The target was a BadM/Rrf2 family transcriptional regulator from Rhodothalassium salexigens. Its binding site combined helical and loop residues, and the starting design was an 81-residue minibinder that met it with two helices.

Target sequence: MIKLPRKVAYVFEALVELARTAGSGPLASRALAERQQIPARYLEQALQRLVRDGILEGVRGPRGGYRLARRPDDIPLSAVVRATLEAEGESPDSPYETKSEIGAAVIQPLFLDLERSLMQRLGALTVADLVVRADQAGALAVVGRAHAGFKPMSAAAVPTS

Starting binder: SIEGLSKAEIKMMKKFIKEEMDEILDEMDEEARKAAEEEGEEEDEDAEERRRRRREFMREKEQMLDEYFELWMRLEERLAQ

In silico complex, binder last:
Amino acid sequence: MIKLPRKVAYVFEALVELARTAGSGPLASRALAERQQIPARYLEQALQRLVRDGILEGVRGPRGGYRLARRPDDIPLSAVVRATLEAEGESPDSPYETKSEIGAAVIQPLFLDLERSLMQRLGALTVADLVVRADQAGALAVVGRAHAGFKPMSAAAVPTS
Amino acid sequence: SIEGLSKAEIKMMKKFIKEEMDEILDEMDEEARKAAEEEGEEEDEDAEERRRRRREFMREKEQMLDEYFELWMRLEERLAQ
């Protein structure tokens, strides 16, 4: 299956959380990582790349942490993905390297077109759009429970994400 | 494969993986400290090559770190089952 790395998903979650709690001050990476149940130093490394790219700013001190450096609607998701994945420097891992004529003339262009299409779709979305979707999902869940008298699934079907 | 592991074995593996990730992060932090010390020094004829090698080192370490994180998350998902 072709998919974005898990790292990107957790970075998106962190940005949504920072956007939704901006009025409460900065959040430490440890607090964000606890909510996400991932290693705190790993998340810290990822967030530092976003500071370097001007998406986040670090705040020192005992109540410090991270906050958005730009308005949520000024942060395209494609910029977040580039900052997260391209922080390794120029990537030498083109998706497919080949000496085959079919590989070079057909397969590599196809893969590059697919990657470009994904990034274009991400570039049309912002952190603000994710916040709106999160708010809508919460409102729909409340309406659904009130309307249908829905009973939660058993513990054996614990959600995976 | 992780499918045959007990919960105790999975927890032990996650701890080991986190320790490996922390060691990689320590190496990256040390390299960043060296880079910061070099910022105040005169440019010499090898400075660009050192910066290139440092970028390559950091890229390789981040790739290892990301691979460990993917495995760590697969083990976490196994525990949630």

The site included the target's Arg6, Lys7, Tyr10, Arg41, Tyr42, Gln45 and Arg49 in helices, and Gln37, Ile38 and Pro39 in a loop. All structures and binding effects described here were computed, not measured. Each variant was built from and compared with the parent sequence, meaning the best design up to that point.

## Variant 1: E70W

Taken on its own, E70W was predicted to strongly disfavor binding. Glu70, on the binder's second helix, had lain against the target's Arg6, forming a salt bridge with its side chain and a hydrogen bond with its backbone. With tryptophan, the binder could not be placed reliably. Losing an acid suited to this arginine, or adding a bulky ring, may have been responsible.

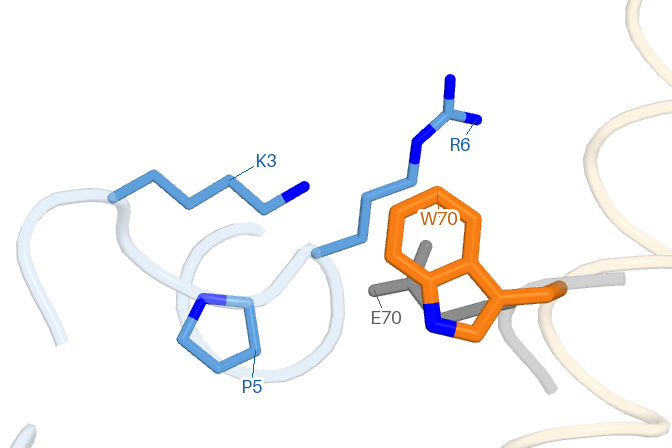
E70W beside the target's Lys3, Pro5 and Arg6, with the old side chain gray, the new one orange and target residues blue, as in all close-ups. Here and below, any dashes link polar atoms that lie close in one sampled model; the discussion ignores those that don't recur across predictions.

## Variant 2: E62D, L65K, E70Q

For the E62D, L65K and E70Q variant, predicted affinity declined sharply. On the binder's second helix, Glu62 had bonded to the target's Gln45 and Arg49, while Leu65 rested against Tyr42 and Gln45. The edits shortened one acid, neutralized another and put a positive charge near an already basic surface. No dependable complex emerged, and their effects could not be separated.

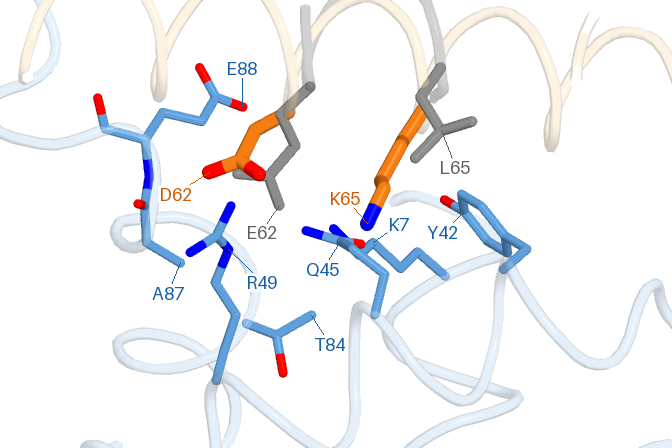
E62D and L65K overlaid on the parent's pose, near the target's Lys7, Tyr42, Gln45 and Arg49.

## Variant 3: W72F

With W72F, modelled affinity improved. Trp72, on the binder's second helix, had touched the target's Ile38 and Pro39, whereas Phe72 touched only Pro39. The smaller ring may have fitted this nonpolar loop more comfortably, although the contacts alone did not explain the gain. W72F entered the parent sequence.

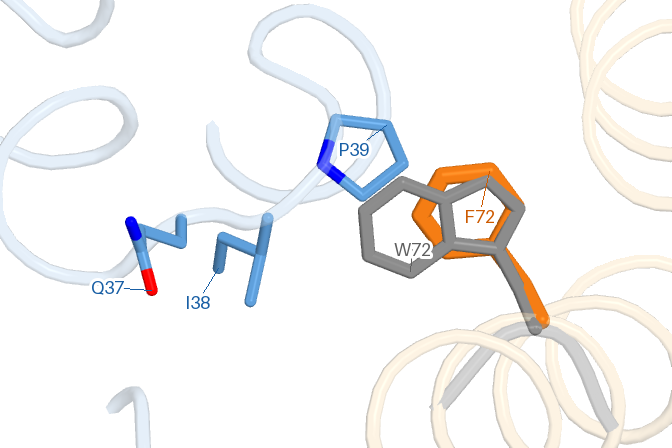
W72F beside the target's Gln37, Ile38 and Pro39.

## Variant 4: E70F, M73A

Owing to E70F and M73A together, the complex was expected to weaken greatly. The binder's Met73, one turn beyond Glu70, had covered the target's Arg6, Tyr10 and Ile38. Alanine offered little to fill that space, and phenylalanine could not replace Glu70's bonds to Arg6. The binder's position became uncertain, and either edit could have contributed.

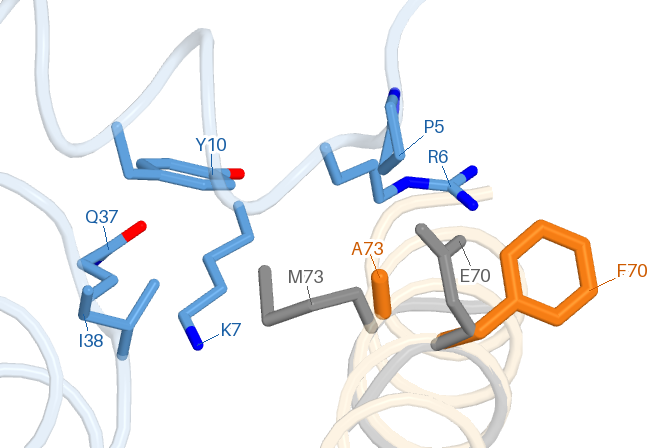
E70F and M73A overlaid on the parent's pose, near the target's Arg6, Tyr10 and Ile38.

## Variant 5: K18E, E62Q, A80N

Taken together, K18E, E62Q and A80N appeared to strongly disfavor binding in the model. The binder shifted, and its Gln62 met the target's Lys7 and Glu88 instead of Gln45 and Arg49. On the binder's first helix, Glu18 kept lysine's contact with the target's Pro39 and added a hydrogen bond to the Ala40 backbone. The binder's Asn80 reached the target's Gln37, which alanine had not. These new bonds apparently did not compensate for the rearrangement, which also pulled the binder's Met21 off the target's Tyr42.

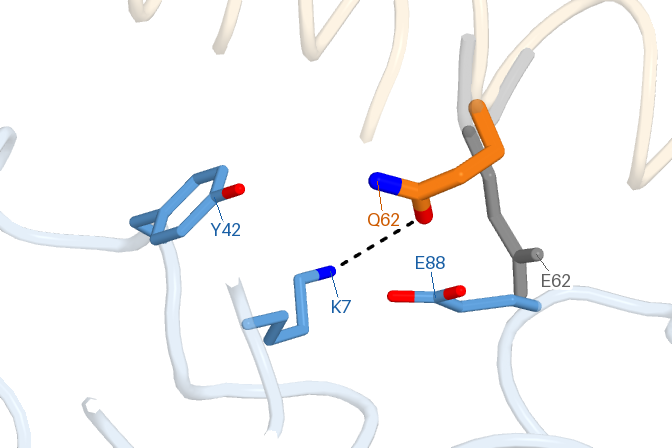
E62Q near the target's Lys7, Tyr42 and Glu88, with the parent overlaid on the variant's pose.

## Variant 6: M21L, M73E

For the M21L and M73E variant, computed affinity fell steeply. Met21, on the binder's first helix, had leaned on the target's Tyr42, and leucine changed its shape and reach. Glutamate at binder position 73 brought a charge toward the target's Tyr10 and Ile38, a plausible cost despite nearby Arg6. No reliable binding arrangement was found to test either explanation.

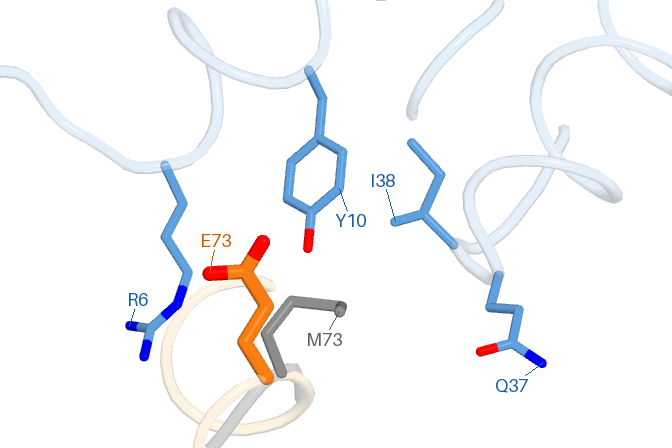
M73E overlaid on the parent's pose, near the target's Arg6, Tyr10 and Ile38.

## Variant 7: E62Q

With E62Q alone, predicted affinity was much worse. The amide could not keep Glu62's salt bridge to the target's Arg49, and as in variant 5 it moved from Gln45 and Arg49 to Lys7 and Glu88. The shift brought the binder's Asp29 close to the target's like-charged Glu44 and separated the binder's Met21 from Tyr42. In this parent, the salt bridge may have helped hold the binder in register.

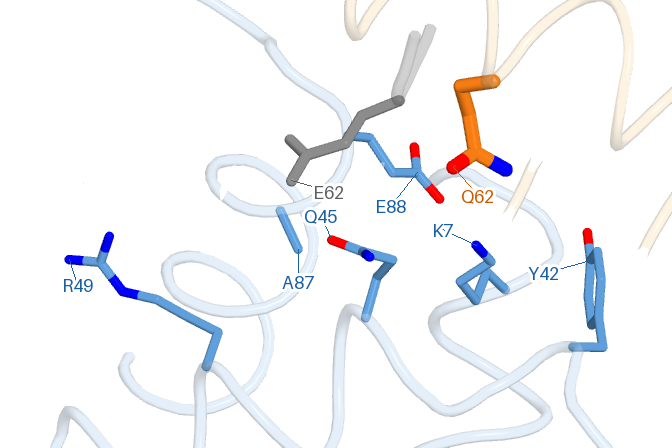
E62Q among the target's Lys7, Gln45, Arg49 and Glu88.

## Variant 8: E62M, M73V, E77D

After E62M, M73V and E77D, the complex was expected to stay about as strong as before. The binder's Met62 touched the target's Gln45 but gave up glutamate's polar bonds. Val73 retained the target's Arg6 and Tyr10 while losing Ile38, and Asp77 preserved Glu77's salt bridge to Arg6. New contacts from the binder's Met21 to Pro39 and Phe69 to Lys7 may have offset the losses. The parent sequence was kept.

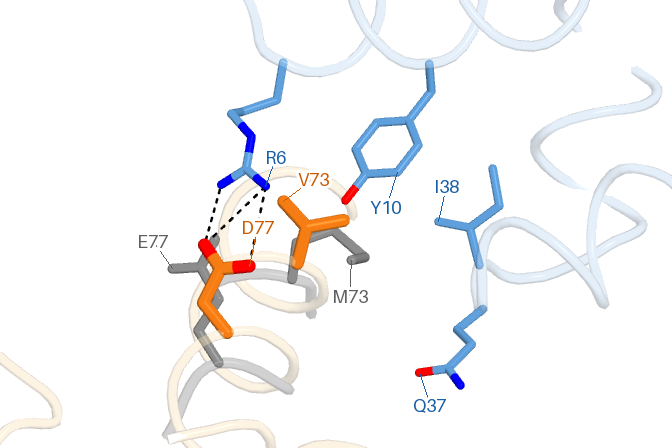
M73V and E77D near the target's Arg6, Tyr10 and Ile38.

## Variant 9: K18R, L65I, E70F

As a set, K18R, L65I and E70F were predicted to disfavor binding heavily, leaving no trustworthy pose. Arginine kept the binder's positive charge near the target's Pro39, and isoleucine moved the side-chain branch beside Tyr42. Phenylalanine again removed the acid facing the target's Arg6, a suspect shared with variants 1, 2 and 4, though it was not isolated here.

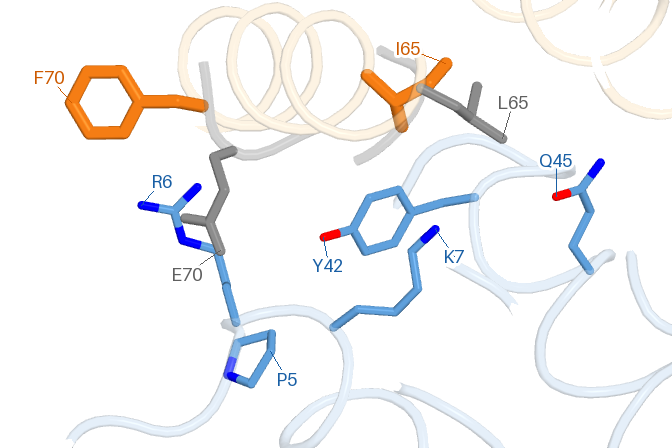
E70F and L65I near the target's Arg6, Lys7, Tyr42 and Gln45.

## Variant 10: M73F, R74D

For the M73F and R74D variant, modelled affinity dropped markedly. The binder's Phe73 touched the target's Arg6 and Tyr10 but lost Ile38. Asp74, further along the second helix, formed a salt bridge to Arg6, which Arg74 had only grazed. The contacts did not account for so large a decline, though the rigid ring may have fitted poorly.

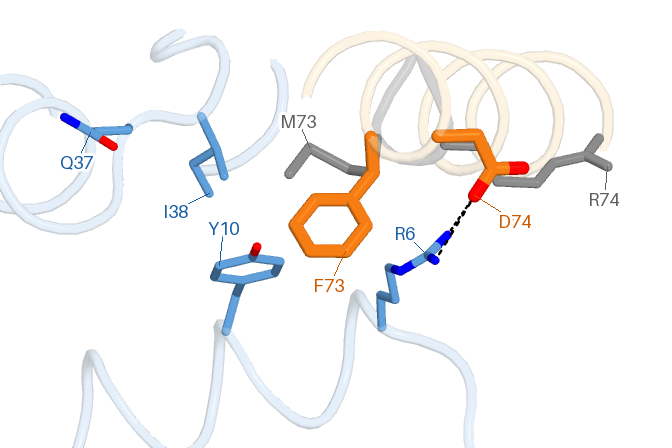
M73F and R74D beside the target's Arg6, Tyr10 and Ile38.

## Variant 11: M73V

With M73V alone, predicted affinity was roughly maintained. The shorter side chain still met the target's Arg6 and Tyr10 but no longer Ile38. The binder shifted, gaining the Met21 and Phe69 contacts seen in variant 8, while its Lys18 left the target's Pro39 and its Met28 and Leu65 left Gln45. The exchange seemed about even, and the parent sequence stood.

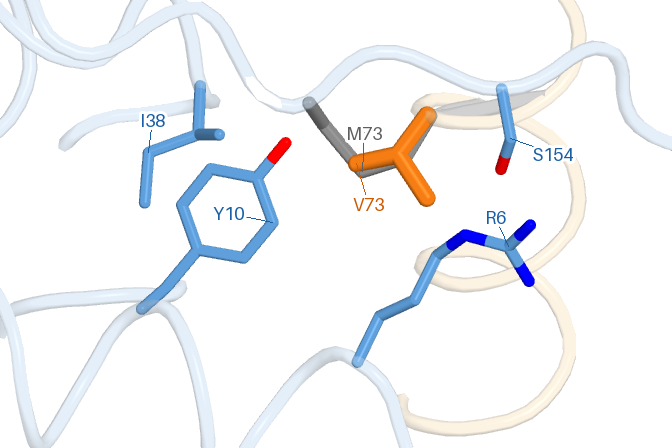
M73V near the target's Arg6, Tyr10 and Ile38, with the parent overlaid on the variant's pose.

## Variant 12: E48A, E62Q, M73V

Owing to the combination of E48A, E62Q and M73V, the modelled complex strengthened. This time the binder's Gln62 stayed with the target's Gln45 and Arg49, hydrogen bonding to both. Val73 behaved as before, and the binder's Glu76 gained contact with the target's Gln37. Binder position 48, on the second helix, made no lasting target contact as either glutamate or alanine.

Neither E62Q nor M73V had helped alone, so the gain appeared to depend on context, with E48A's share unknown. All three edits entered the parent sequence.

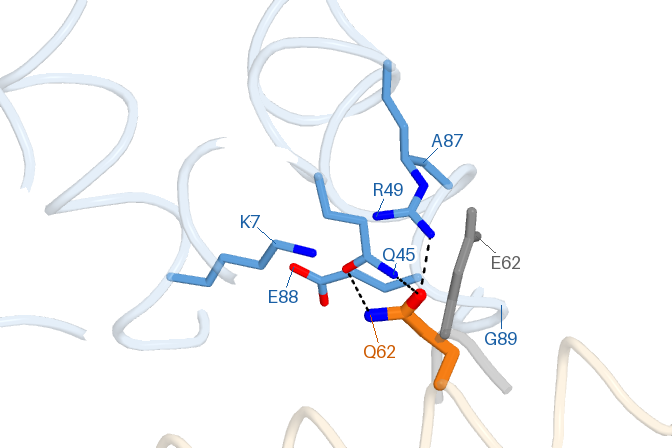
E62Q with the target's Lys7, Gln45, Arg49 and Glu88.

## Variant 13: L25F, F72I, E76L

Taken together, L25F, F72I and E76L were predicted to disfavor binding. On the binder's first helix, Phe25 extended leucine's contact with the target's Arg41 to Tyr42 and Gln45. Ile72 stayed on the target's Pro39, and Leu76 on Gln37. However, the binder's Glu70 lost its salt bridge to Arg6, which may have outweighed the added nonpolar contact.

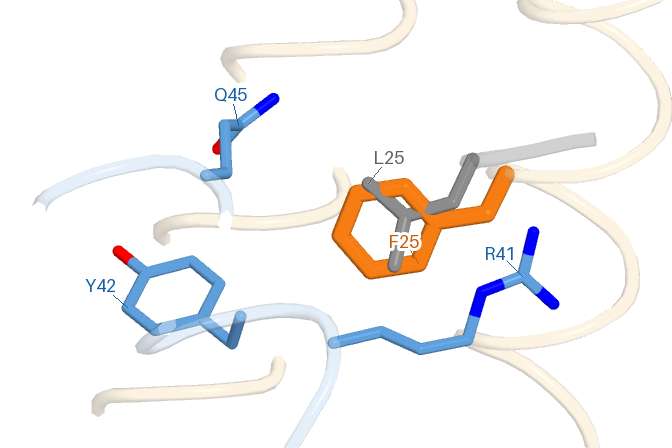
L25F beside the target's Arg41, Tyr42 and Gln45.

## Variant 14: L65M

For the L65M variant, computed affinity declined sharply. The binder's Leu65 had rested on the target's Tyr42, and with methionine the pose could not be established. Both side chains are hydrophobic, which suggested that leucine's compact, branched shape mattered against this ring.

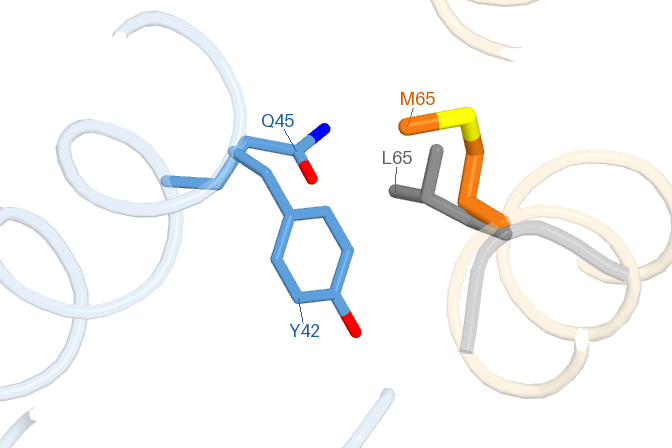
L65M near the target's Tyr42 and Gln45.

## Variant 15: D29E, F69D

With D29E and F69D, predicted affinity worsened greatly, and the binder found no clear placement. Its Phe69 had sat at the center of the interface, against the target's Arg6, Lys7, Tyr10, Ile38, Pro39 and Tyr42. A small, charged aspartate seemed a poor substitute there. D29E also lengthened a first-helix acid paired with the target's Arg41, so F69D could not take sole blame.

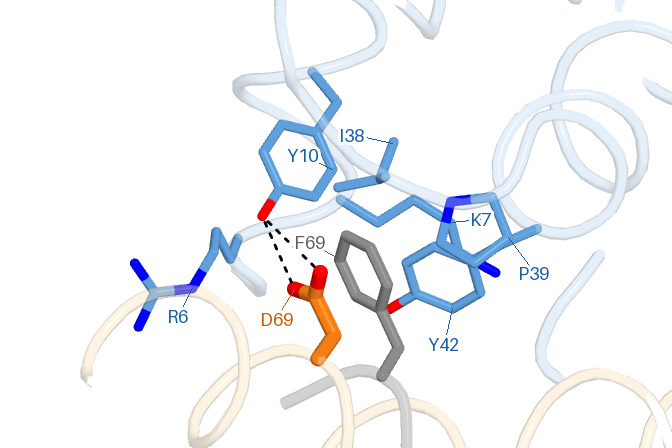
F69D among the target's Arg6, Lys7, Tyr10, Ile38, Pro39 and Tyr42.

## Variant 16: L65H

Owing to L65H, the complex was expected to weaken substantially. Histidine replaced the binder's aliphatic contact with the target's Tyr42 with a flat, polar ring, and no convincing pose resulted. Together with L65M, this suggested a position sensitive to shape and perhaps also to polarity.

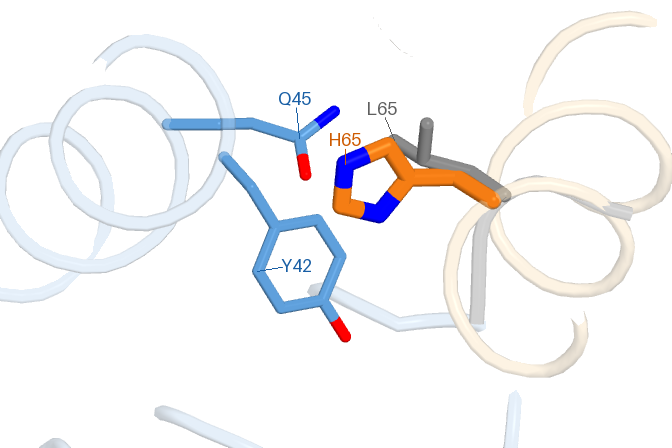
L65H overlaid on the parent's pose, near the target's Tyr42 and Gln45.

## Variant 17: D29L

By itself, D29L appeared to strongly disfavor binding in the model. The binder's Asp29 had formed a salt bridge with the target's Arg41, whereas Leu29 lay against the polar Glu44, Gln45 and Gln48. The binder's Gln62 also traded its hydrogen bonds to Gln45 and Arg49 for one to Lys7, and its Asp66 lost a salt bridge to Lys7. Removing this acid seemed to unsettle polar pairing across both helices.

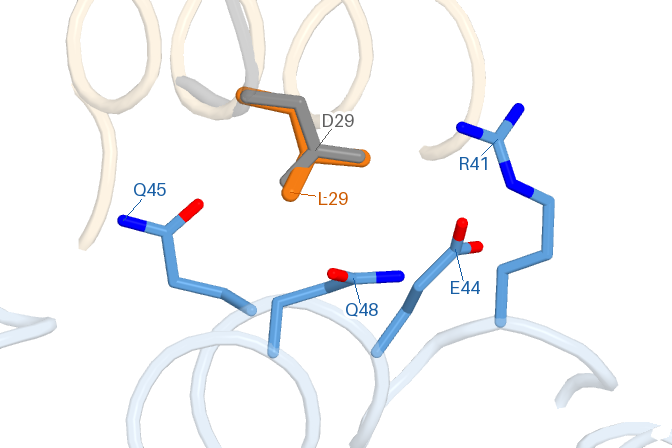
D29L near the target's Arg41, Glu44, Gln45 and Gln48, with the parent overlaid on the variant's pose.

## Variant 18: F16E, A80N

For the F16E and A80N variant, predicted affinity improved. Neither position 16 on the binder's first helix nor position 80 near its C-terminus contacted the target consistently, before or after. Both became more polar, and F16E added negative charge opposite a basic site, but direct contacts did not explain the gain. Both edits were carried forward.

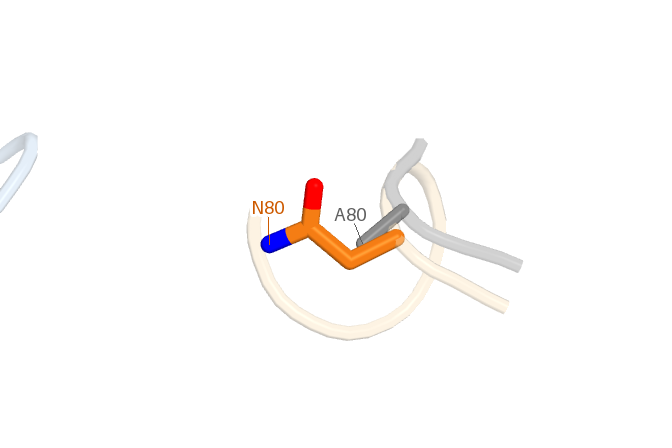
A80N, with no target residue close enough to be drawn.

## What the target wanted from a binder

Variant 18 was the best design overall, carrying F16E, E48A, E62Q, W72F, M73V and A80N. It had a confidently modelled interface and was predicted to bind far better than the starting design.

Final binder: SIEGLSKAEIKMMKKEIKEEMDEILDEMDEEARKAAEEEGEEEDEDAAERRRRRREFMREKQQMLDEYFELFVRLEERLNQ

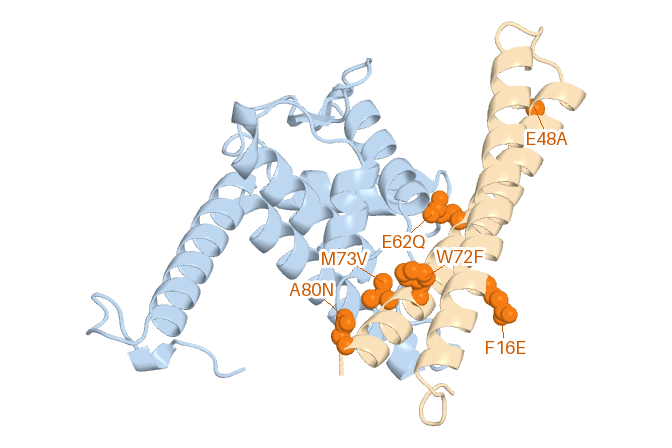
The final complex, with the target pale blue, the binder pale orange and side chains that differ from the start shown as orange spheres.

The predictions favored a nonpolar center bordered by acids. The binder's Phe69 filled that center, with Leu65 and Met21 against the target's Tyr42 and Leu25 beside Arg41 and Gln45. Phenylalanine was preferred to tryptophan at binder position 72, by the target's Ile38 and Pro39, and valine sufficed at 73, by Arg6 and Tyr10.

Around the center, the binder's Glu70 and Glu77 paired with the target's Arg6, Asp66 with Lys7 and Tyr42, and Asp22, Asp26 and Asp29 with Arg41. Single edits supported the acids at 29 and 70, while the others were implicated by their contacts. Binder position 62 was best served by a hydrogen-bonding side chain facing the target's Gln45 and Arg49, though glutamine was favored only alongside E48A and M73V.

The predictions argued against replacing Glu70, Asp29 or Leu65 and, less directly, against placing a charge at binder positions 69 or 73. They also gave no reason to chase extra contacts at the expense of the existing pose and its bonds to the target's arginines.